The target is a DUF5615 domain-containing protein from a Chloroflexota bacterium, possibly one domain of a longer chain. Its site lies mainly near the C-terminus, where a strand runs into a short helix and a tail rich in aromatic side chains.

Target sequence: MKIYLDDCAYSKRLKRQLEAAGHQVQTPFDAGLSGQPDDVHLGYAAEHGWALLTYNADDFITLHEQSSAHAGLLIVCQDADMTKNMRYADIVQVVQNLAASDVPIAGQLYVLNYWKW

Starting sequence of the 66-residue minibinder: DLEVTKEEIEKAREVAKKYGLPELSDEEIKEIIRRYREKGGKYGYPSTPADLASILLADRARRKNQ

Predicted structure:
């Protein structure tokens, strides 16, 4: 899967683990878009066929409800109880589960937490 | 706030109609929302329409893979 890691979700370790699992990963830094607003990131990702992965659920859910013209939105929700949060290995696993489930990615928003089965 | 409210069930039903999903009973909707909360996907909410669509679509995909 082609994945655009939002700045809030970016880590070298997560990128490496996604790439080791066979995904292509791009970041705002790679695209020259560091510090730009969320709609700029989503627009770039949509134009180039990247599914956008983010921890910023509220802003991207709002953007999706305004327009589904994107290559996919992958939301990782975080809880105040940090023991419920997915680790990087869990995020890789849920991305793999989603990719294997034969569901459309483009134009759809997924909350990855629910794919942890 | 652990209980699924009547308002949340009604929102989920409206979202299911919008996405052309099969009609679900109140009990089915409650179970889907509880599973979402159990998996750490709840973040203080009430759930937005996009959240509800995501959990309903994921639940359908999970059921197909069982």

Every structure and outcome here is a computational prediction, and none comes from an assay. At the start, the binder's third helix lies along target Tyr110, Val111, Tyr114, Trp115 and Trp117 and reaches Ser101. Its second helix meets target Tyr114 and Lys116, and the loop between these helices touches target Cys77. Each mutant is made from the working design, the best so far, and compared with it.

The first mutant carries R62I, in the third helix, where binder Arg62 packs on target Trp117. The predicted verdict is destabilizing for binding. The mutant finds no reliable pose, perhaps because a short, branched isoleucine cannot lie along the indole ring as arginine can.

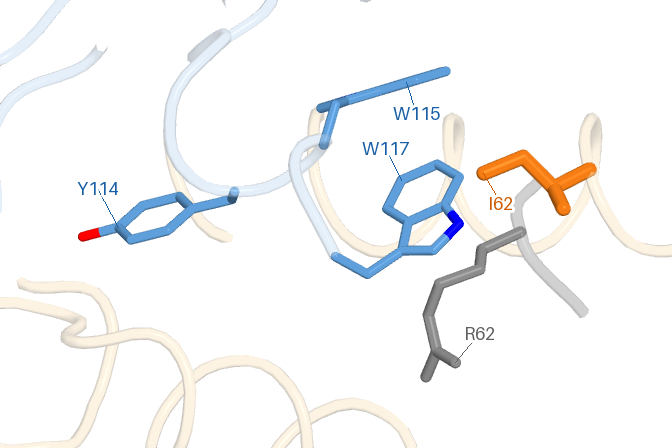
R62I beside target Tyr114, Trp115 and Trp117, with the old side chain in gray, the new one in orange and target residues in blue. In every panel, a dashed line is a polar contact in that particular model; the discussion ignores those that don't recur across predictions.

Y19H and D59N come together, in the first and third helices. Neither binder Tyr19 nor Asp59 has a steady target contact. The pair is flagged for a predicted loss of affinity. No dependable pose emerges, but the contacts do not explain why, and neither mutation can be singled out.

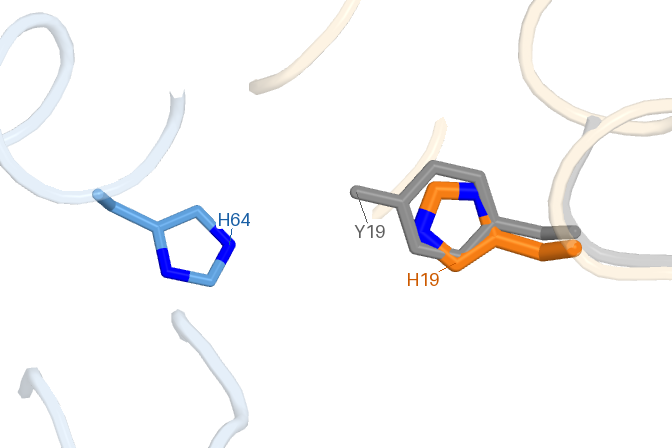
Y19H near target His64, with the mutant laid onto the earlier design's pose.

A58F and R62M both alter the third helix, where binder Ala58 packs on target Tyr114 and Trp115, and Arg62 on Trp117. The modelled binding outlook is negative. The binder's placement becomes uncertain. Phenylalanine may crowd the target's rings and methionine gives up a charge, but their effects cannot be separated.

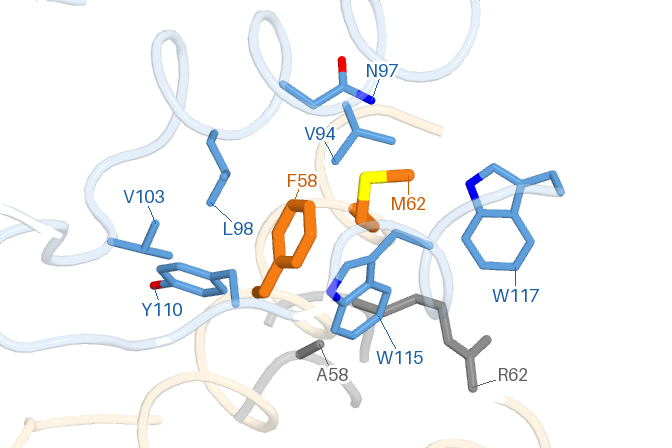
A58F and R62M among target residues including Tyr110, Trp115 and Trp117.

Y36L replaces a tyrosine in the binder's second helix that rests on target Tyr114. What it produces, by prediction, is weaker binding. The complex has no trustworthy pose, suggesting that leucine is a poor substitute for a broad ring here.

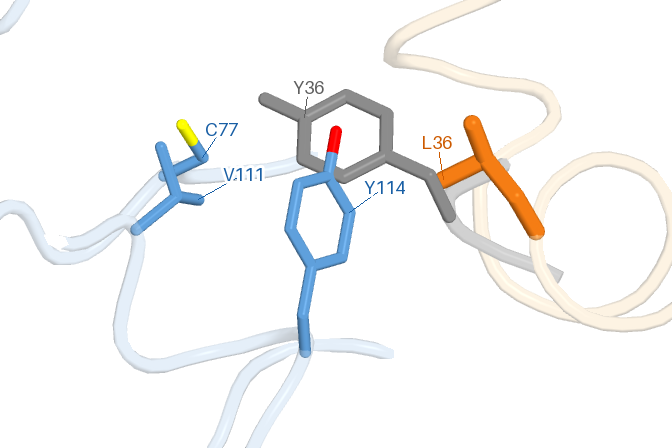
Y36L with target Cys77, Val111 and Tyr114.

D51L changes a third-helix aspartate that only grazes target Val111. The binder's grip is predicted to tighten. Leu51 lightly touches target Ile61, Leu109 and Val111. Binder Lys42 also gains a salt bridge to target Asp58, while binder Tyr43 hydrogen-bonds to that aspartate and packs on Ile61. Removing a charge from beside a hydrophobic patch probably lets the neighbouring loop settle. D51L enters the working design.

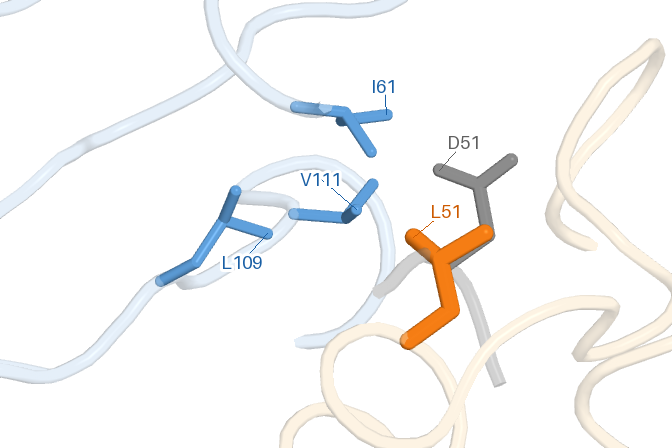
D51L facing target Ile61, Leu109 and Val111.

L51F puts a ring in place of that leucine and its light contacts with target Ile61, Leu109 and Val111. The computed verdict is roughly neutral for binding. Phe51 packs on these residues and on target Cys77, but binder Tyr43 loses its packing on Ile61. The gain and loss may cancel, and Leu51 stays.

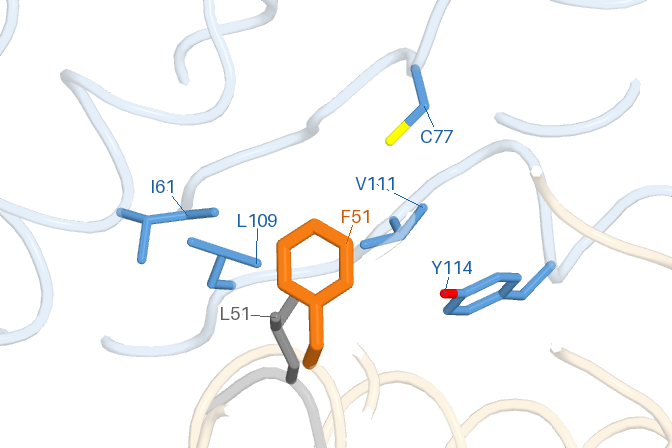
L51F with target Ile61, Cys77, Leu109, Val111 and Tyr114.

N65D acts at the end of the third helix, where binder Asn65 now lies against target Trp117. Affinity is predicted to be about the same. Asp65 only brushes the tryptophan, so this peripheral contact seems to matter little. The working design keeps Asn65.

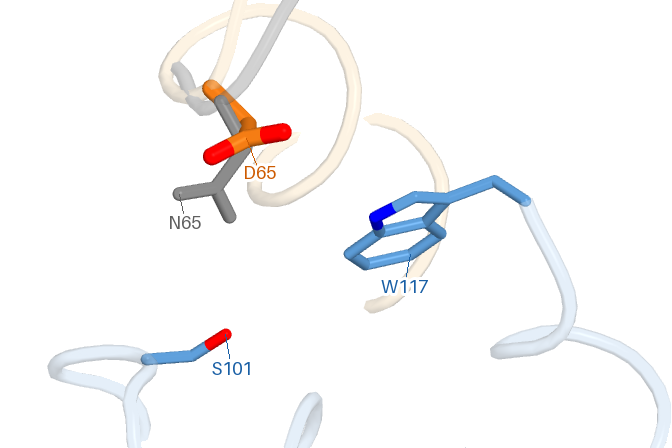
N65D near target Ser101 and Trp117.

S54F replaces a third-helix serine that hydrogen-bonds to the backbone of target Val111. The predicted binding outlook is strongly negative. No convincing pose remains. Phenylalanine cannot make the serine's bond, and probably finds no room so close to the target's strand.

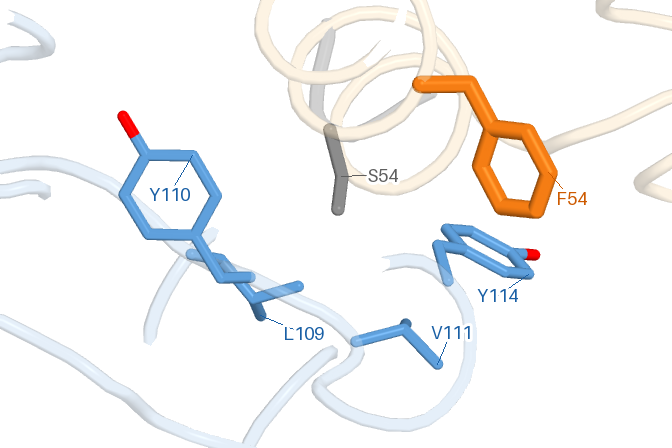
S54F by target Leu109, Tyr110, Val111 and Tyr114, with the mutant laid onto the earlier design's pose.

A61R lengthens a residue in the binder's third helix that packs on target Trp115 and Trp117. The expected result is much weaker binding. The mutant cannot be placed with confidence, plausibly because a long, charged side chain does not fit where a methyl group sat against the tryptophans.

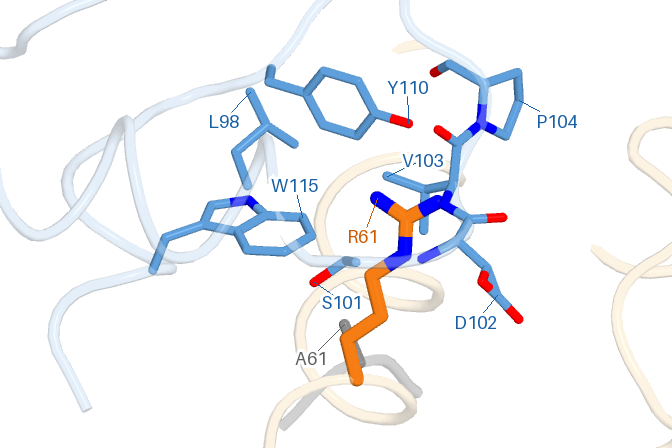
A61R among target residues including Ser101, Tyr110 and Trp115, with the mutant laid onto the earlier design's pose.

P46K changes a proline in the binder's loop that has no steady target contact. The modelled grip tightens greatly. Lys46 forms a salt bridge with target Asp58, while binder Tyr43 loses a backbone hydrogen bond to target Tyr114. The added charge pairing may help, as may freeing the loop from proline's constraint. P46K is carried forward.

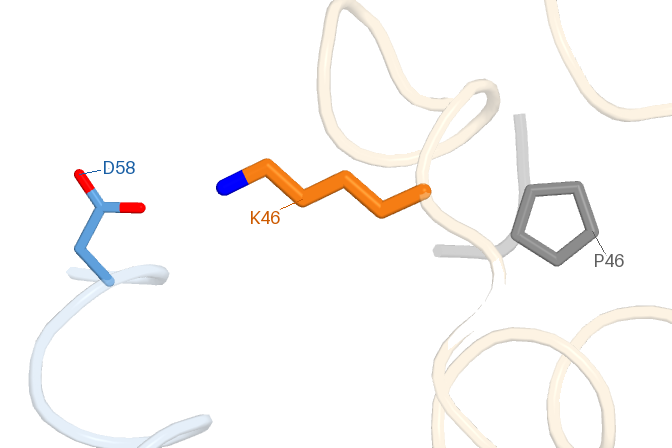
P46K and target Asp58.

L57F and Q66H arrive together. Binder Leu57, in the third helix, packs on target Tyr110, while the terminal Gln66 has no steady contact. The predicted verdict is about neutral for binding. Phe57 keeps Tyr110 and reaches target Val103 and Pro104, His66 skims Trp117, and binder Ser54 gains packing on Tyr110. Extra contact evidently need not improve a design, and neither mutation is kept.

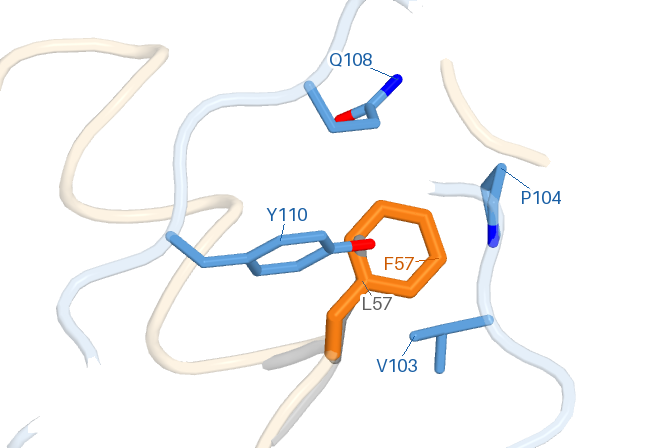
L57F with target Val103, Pro104, Gln108 and Tyr110.

G40A is paired with I55L. Binder Gly40, in the second helix, barely reaches target Cys77, Val111 and Tyr114, while Ile55, in the third, packs on Tyr114. The flag here is a predicted gain in affinity. Ala40 packs on Cys77 and Tyr114, Leu55 keeps the Tyr114 contact, and binder Ser54 gains packing on target Tyr110 and Val111. The new methyl may fill a gap, and both replacements generally favor helices, but the credit belongs to the pair. Both join the working design.

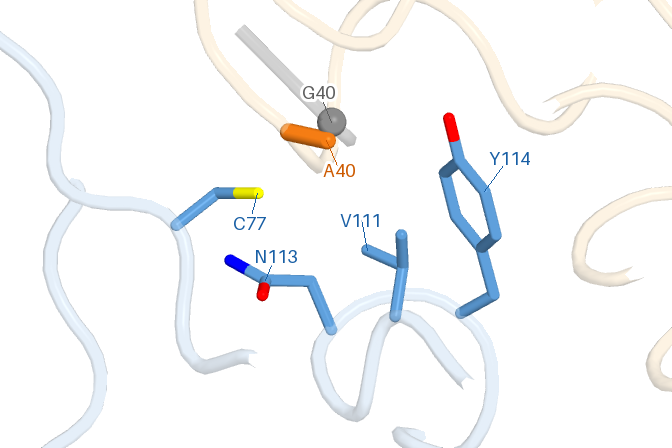
G40A beside target Cys77, Val111, Asn113 and Tyr114.

L51Y revisits binder Leu51, which by now packs on target Ile61. The computed binding outlook is sharply negative. Tyr51 packs on Ile61 and Val111, and binder Gly44 and Ser54 gain contacts with target Tyr114. However, binder Tyr43 loses its packing on target Ala57 and its hydrogen bond to Asp58, and binder Lys39 loses its backbone bond to target Asn113. Since phenylalanine was tolerated, ring size alone is an unlikely cause. The hydroxyl may suit this patch poorly, or the intervening mutations may have left less room.

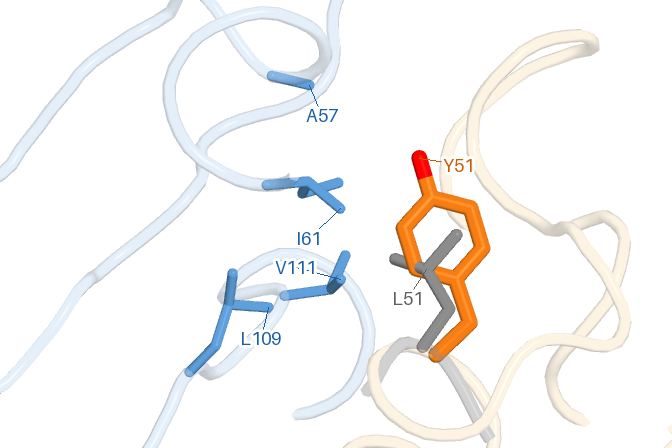
L51Y with target Ala57, Ile61, Leu109 and Val111.

S54H returns to binder Ser54, which packs on target Tyr110 and Val111 and hydrogen-bonds to the latter's backbone. What it produces in the model is far weaker binding. No reliable pose is found. A polar ring thus fails as a nonpolar one did, pointing to a need for serine's small size, its precisely placed hydroxyl, or both.

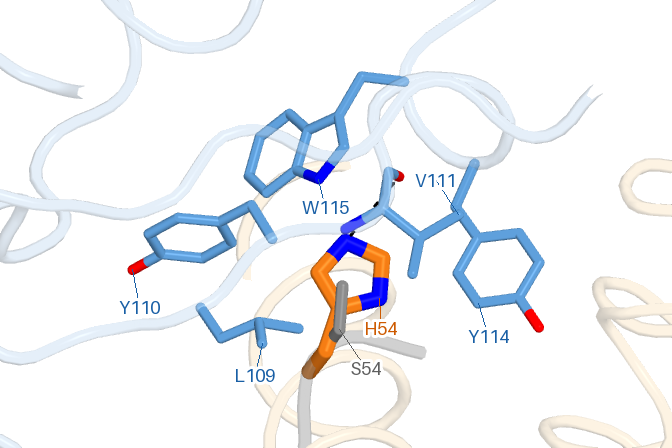
S54H with target Leu109, Tyr110, Val111, Tyr114 and Trp115.

Y43S comes with L51M. Binder Tyr43, in the loop, packs on target Ala57, Asp58, Ile61 and Cys77 and hydrogen-bonds to Asp58, while Leu51 packs on Ile61. The grip is predicted to loosen greatly. Ser43 retains only a faint touch on Cys77, whereas Met51 packs on Ile61 and Val111. Losing the tyrosine is the likelier cause, though neither mutation is tested alone.

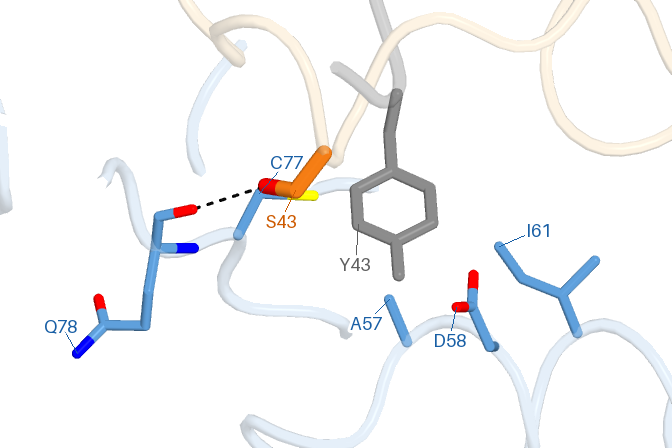
Y43S with target Ala57, Asp58, Ile61, Cys77 and Gln78.

A58Y alters binder Ala58, which sits against target Tyr114 and Trp115. The predicted verdict is strongly destabilizing for binding. The mutant has no dependable pose, probably because the ring holds the third helix away from the target.

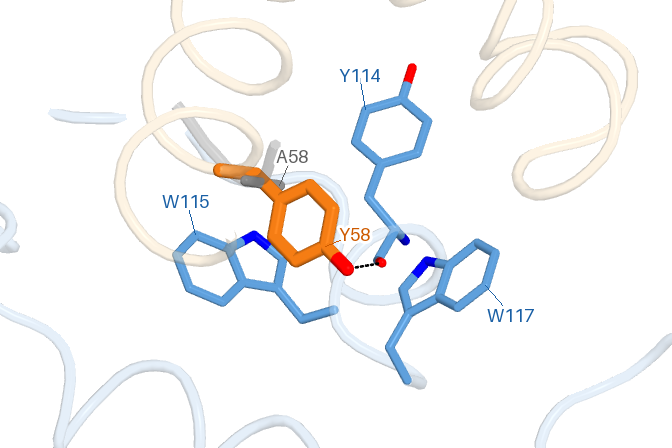
A58Y by target Tyr114, Trp115 and Trp117.

A58I puts a branched aliphatic side chain in place of the same alanine, against target Tyr114 and Trp115. It is flagged for a large predicted loss of affinity. Ile58 packs on target Tyr110 and Trp115 but no longer on Tyr114. Binder Lys39 loses its hydrogen bonds to target Asn113 and Lys116, and binder Ala40 comes off Cys77. As with the aromatic replacements, bulk is the likely problem, here apparently disturbing the second helix too.

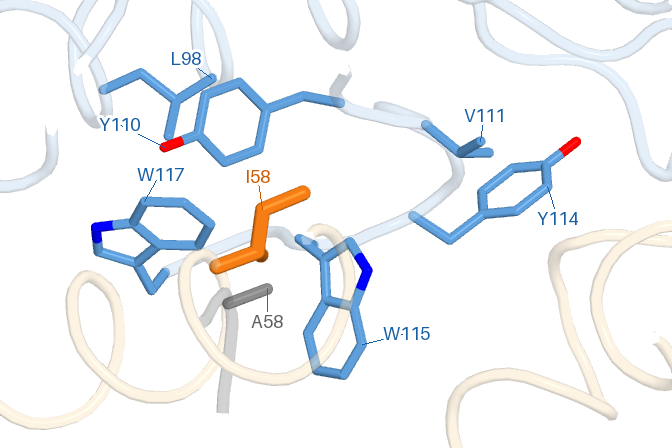
A58I among target residues including Tyr110, Tyr114 and Trp115.

K39I changes binder Lys39 in the second helix. Its backbone hydrogen-bonds to target Asn113, and its side chain lies on Tyr114 and bonds to the backbone of Lys116. The expected binding outlook is strongly negative. Ile39 merely packs on Asn113, while binder Tyr43 loses packing on target Asp58 and binder Ser54 on Val111. Isoleucine lacks both the reach and the amine that seem to anchor this helix.

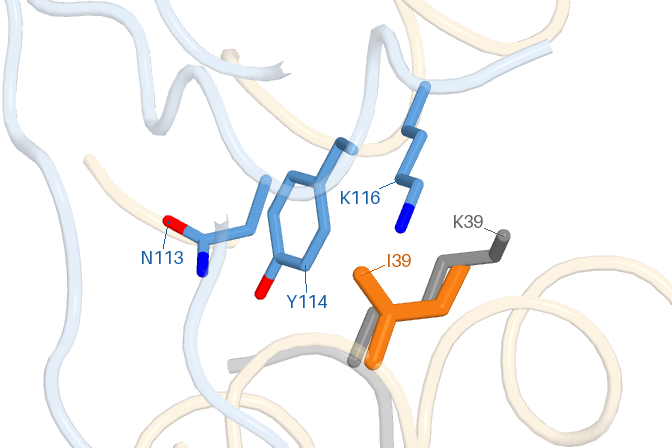
K39I with target Asn113, Tyr114 and Lys116.

The best design overall carries G40A, P46K, D51L and I55L. Its predicted binding is far better than that of the start, and its modelled interface is confident.

Final sequence: DLEVTKEEIEKAREVAKKYGLPELSDEEIKEIIRRYREKAGKYGYKSTPALLASLLLADRARRKNQ

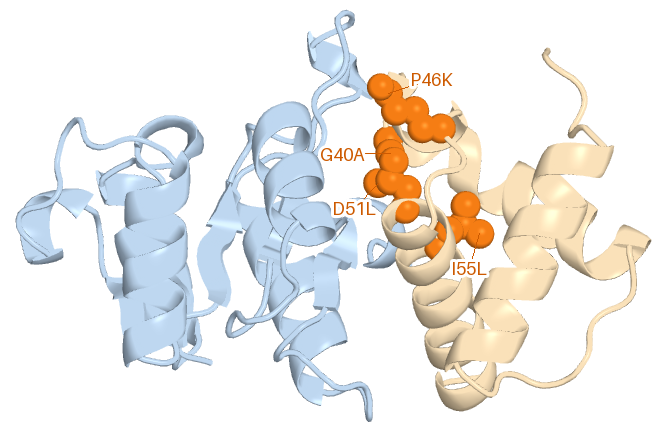
The whole final complex, with the target in pale blue, the binder in pale orange and side chains that differ from the start as orange spheres.

The predictions favor a binder that surrounds target Tyr114 and fits closely against the neighbouring strand and tryptophans. On the binder, that means an aromatic Tyr36, a long Lys39 able to reach the target backbone, and Ala40 with Leu55, which are supported only as a pair. The third helix needs small residues where it lies closest: Ser54 bonding to the backbone of target Val111, and Ala58 and Ala61 against the aromatic rings. Binder Arg62 is preferred over target Trp117, and Leu57 suffices at Tyr110. Binder Tyr19 packs on and hydrogen-bonds to target Gln108 in the final model, though its value is never isolated.

Around target Asp58 and Ile61, the predictions favor a hydrophobic residue at binder position 51, with leucine the best supported, alongside Tyr43 and lysines in the loop. Binder Lys42 holds the salt bridge to Asp58 in the final model. Lys46 no longer shows a steady contact there, so its large predicted benefit may lie partly in the loop's shape. The changes to avoid are bulk at binder positions 54, 58 and 61, aspartate or tyrosine at 51, and shorter aliphatic replacements for Tyr36, Lys39 or Arg62.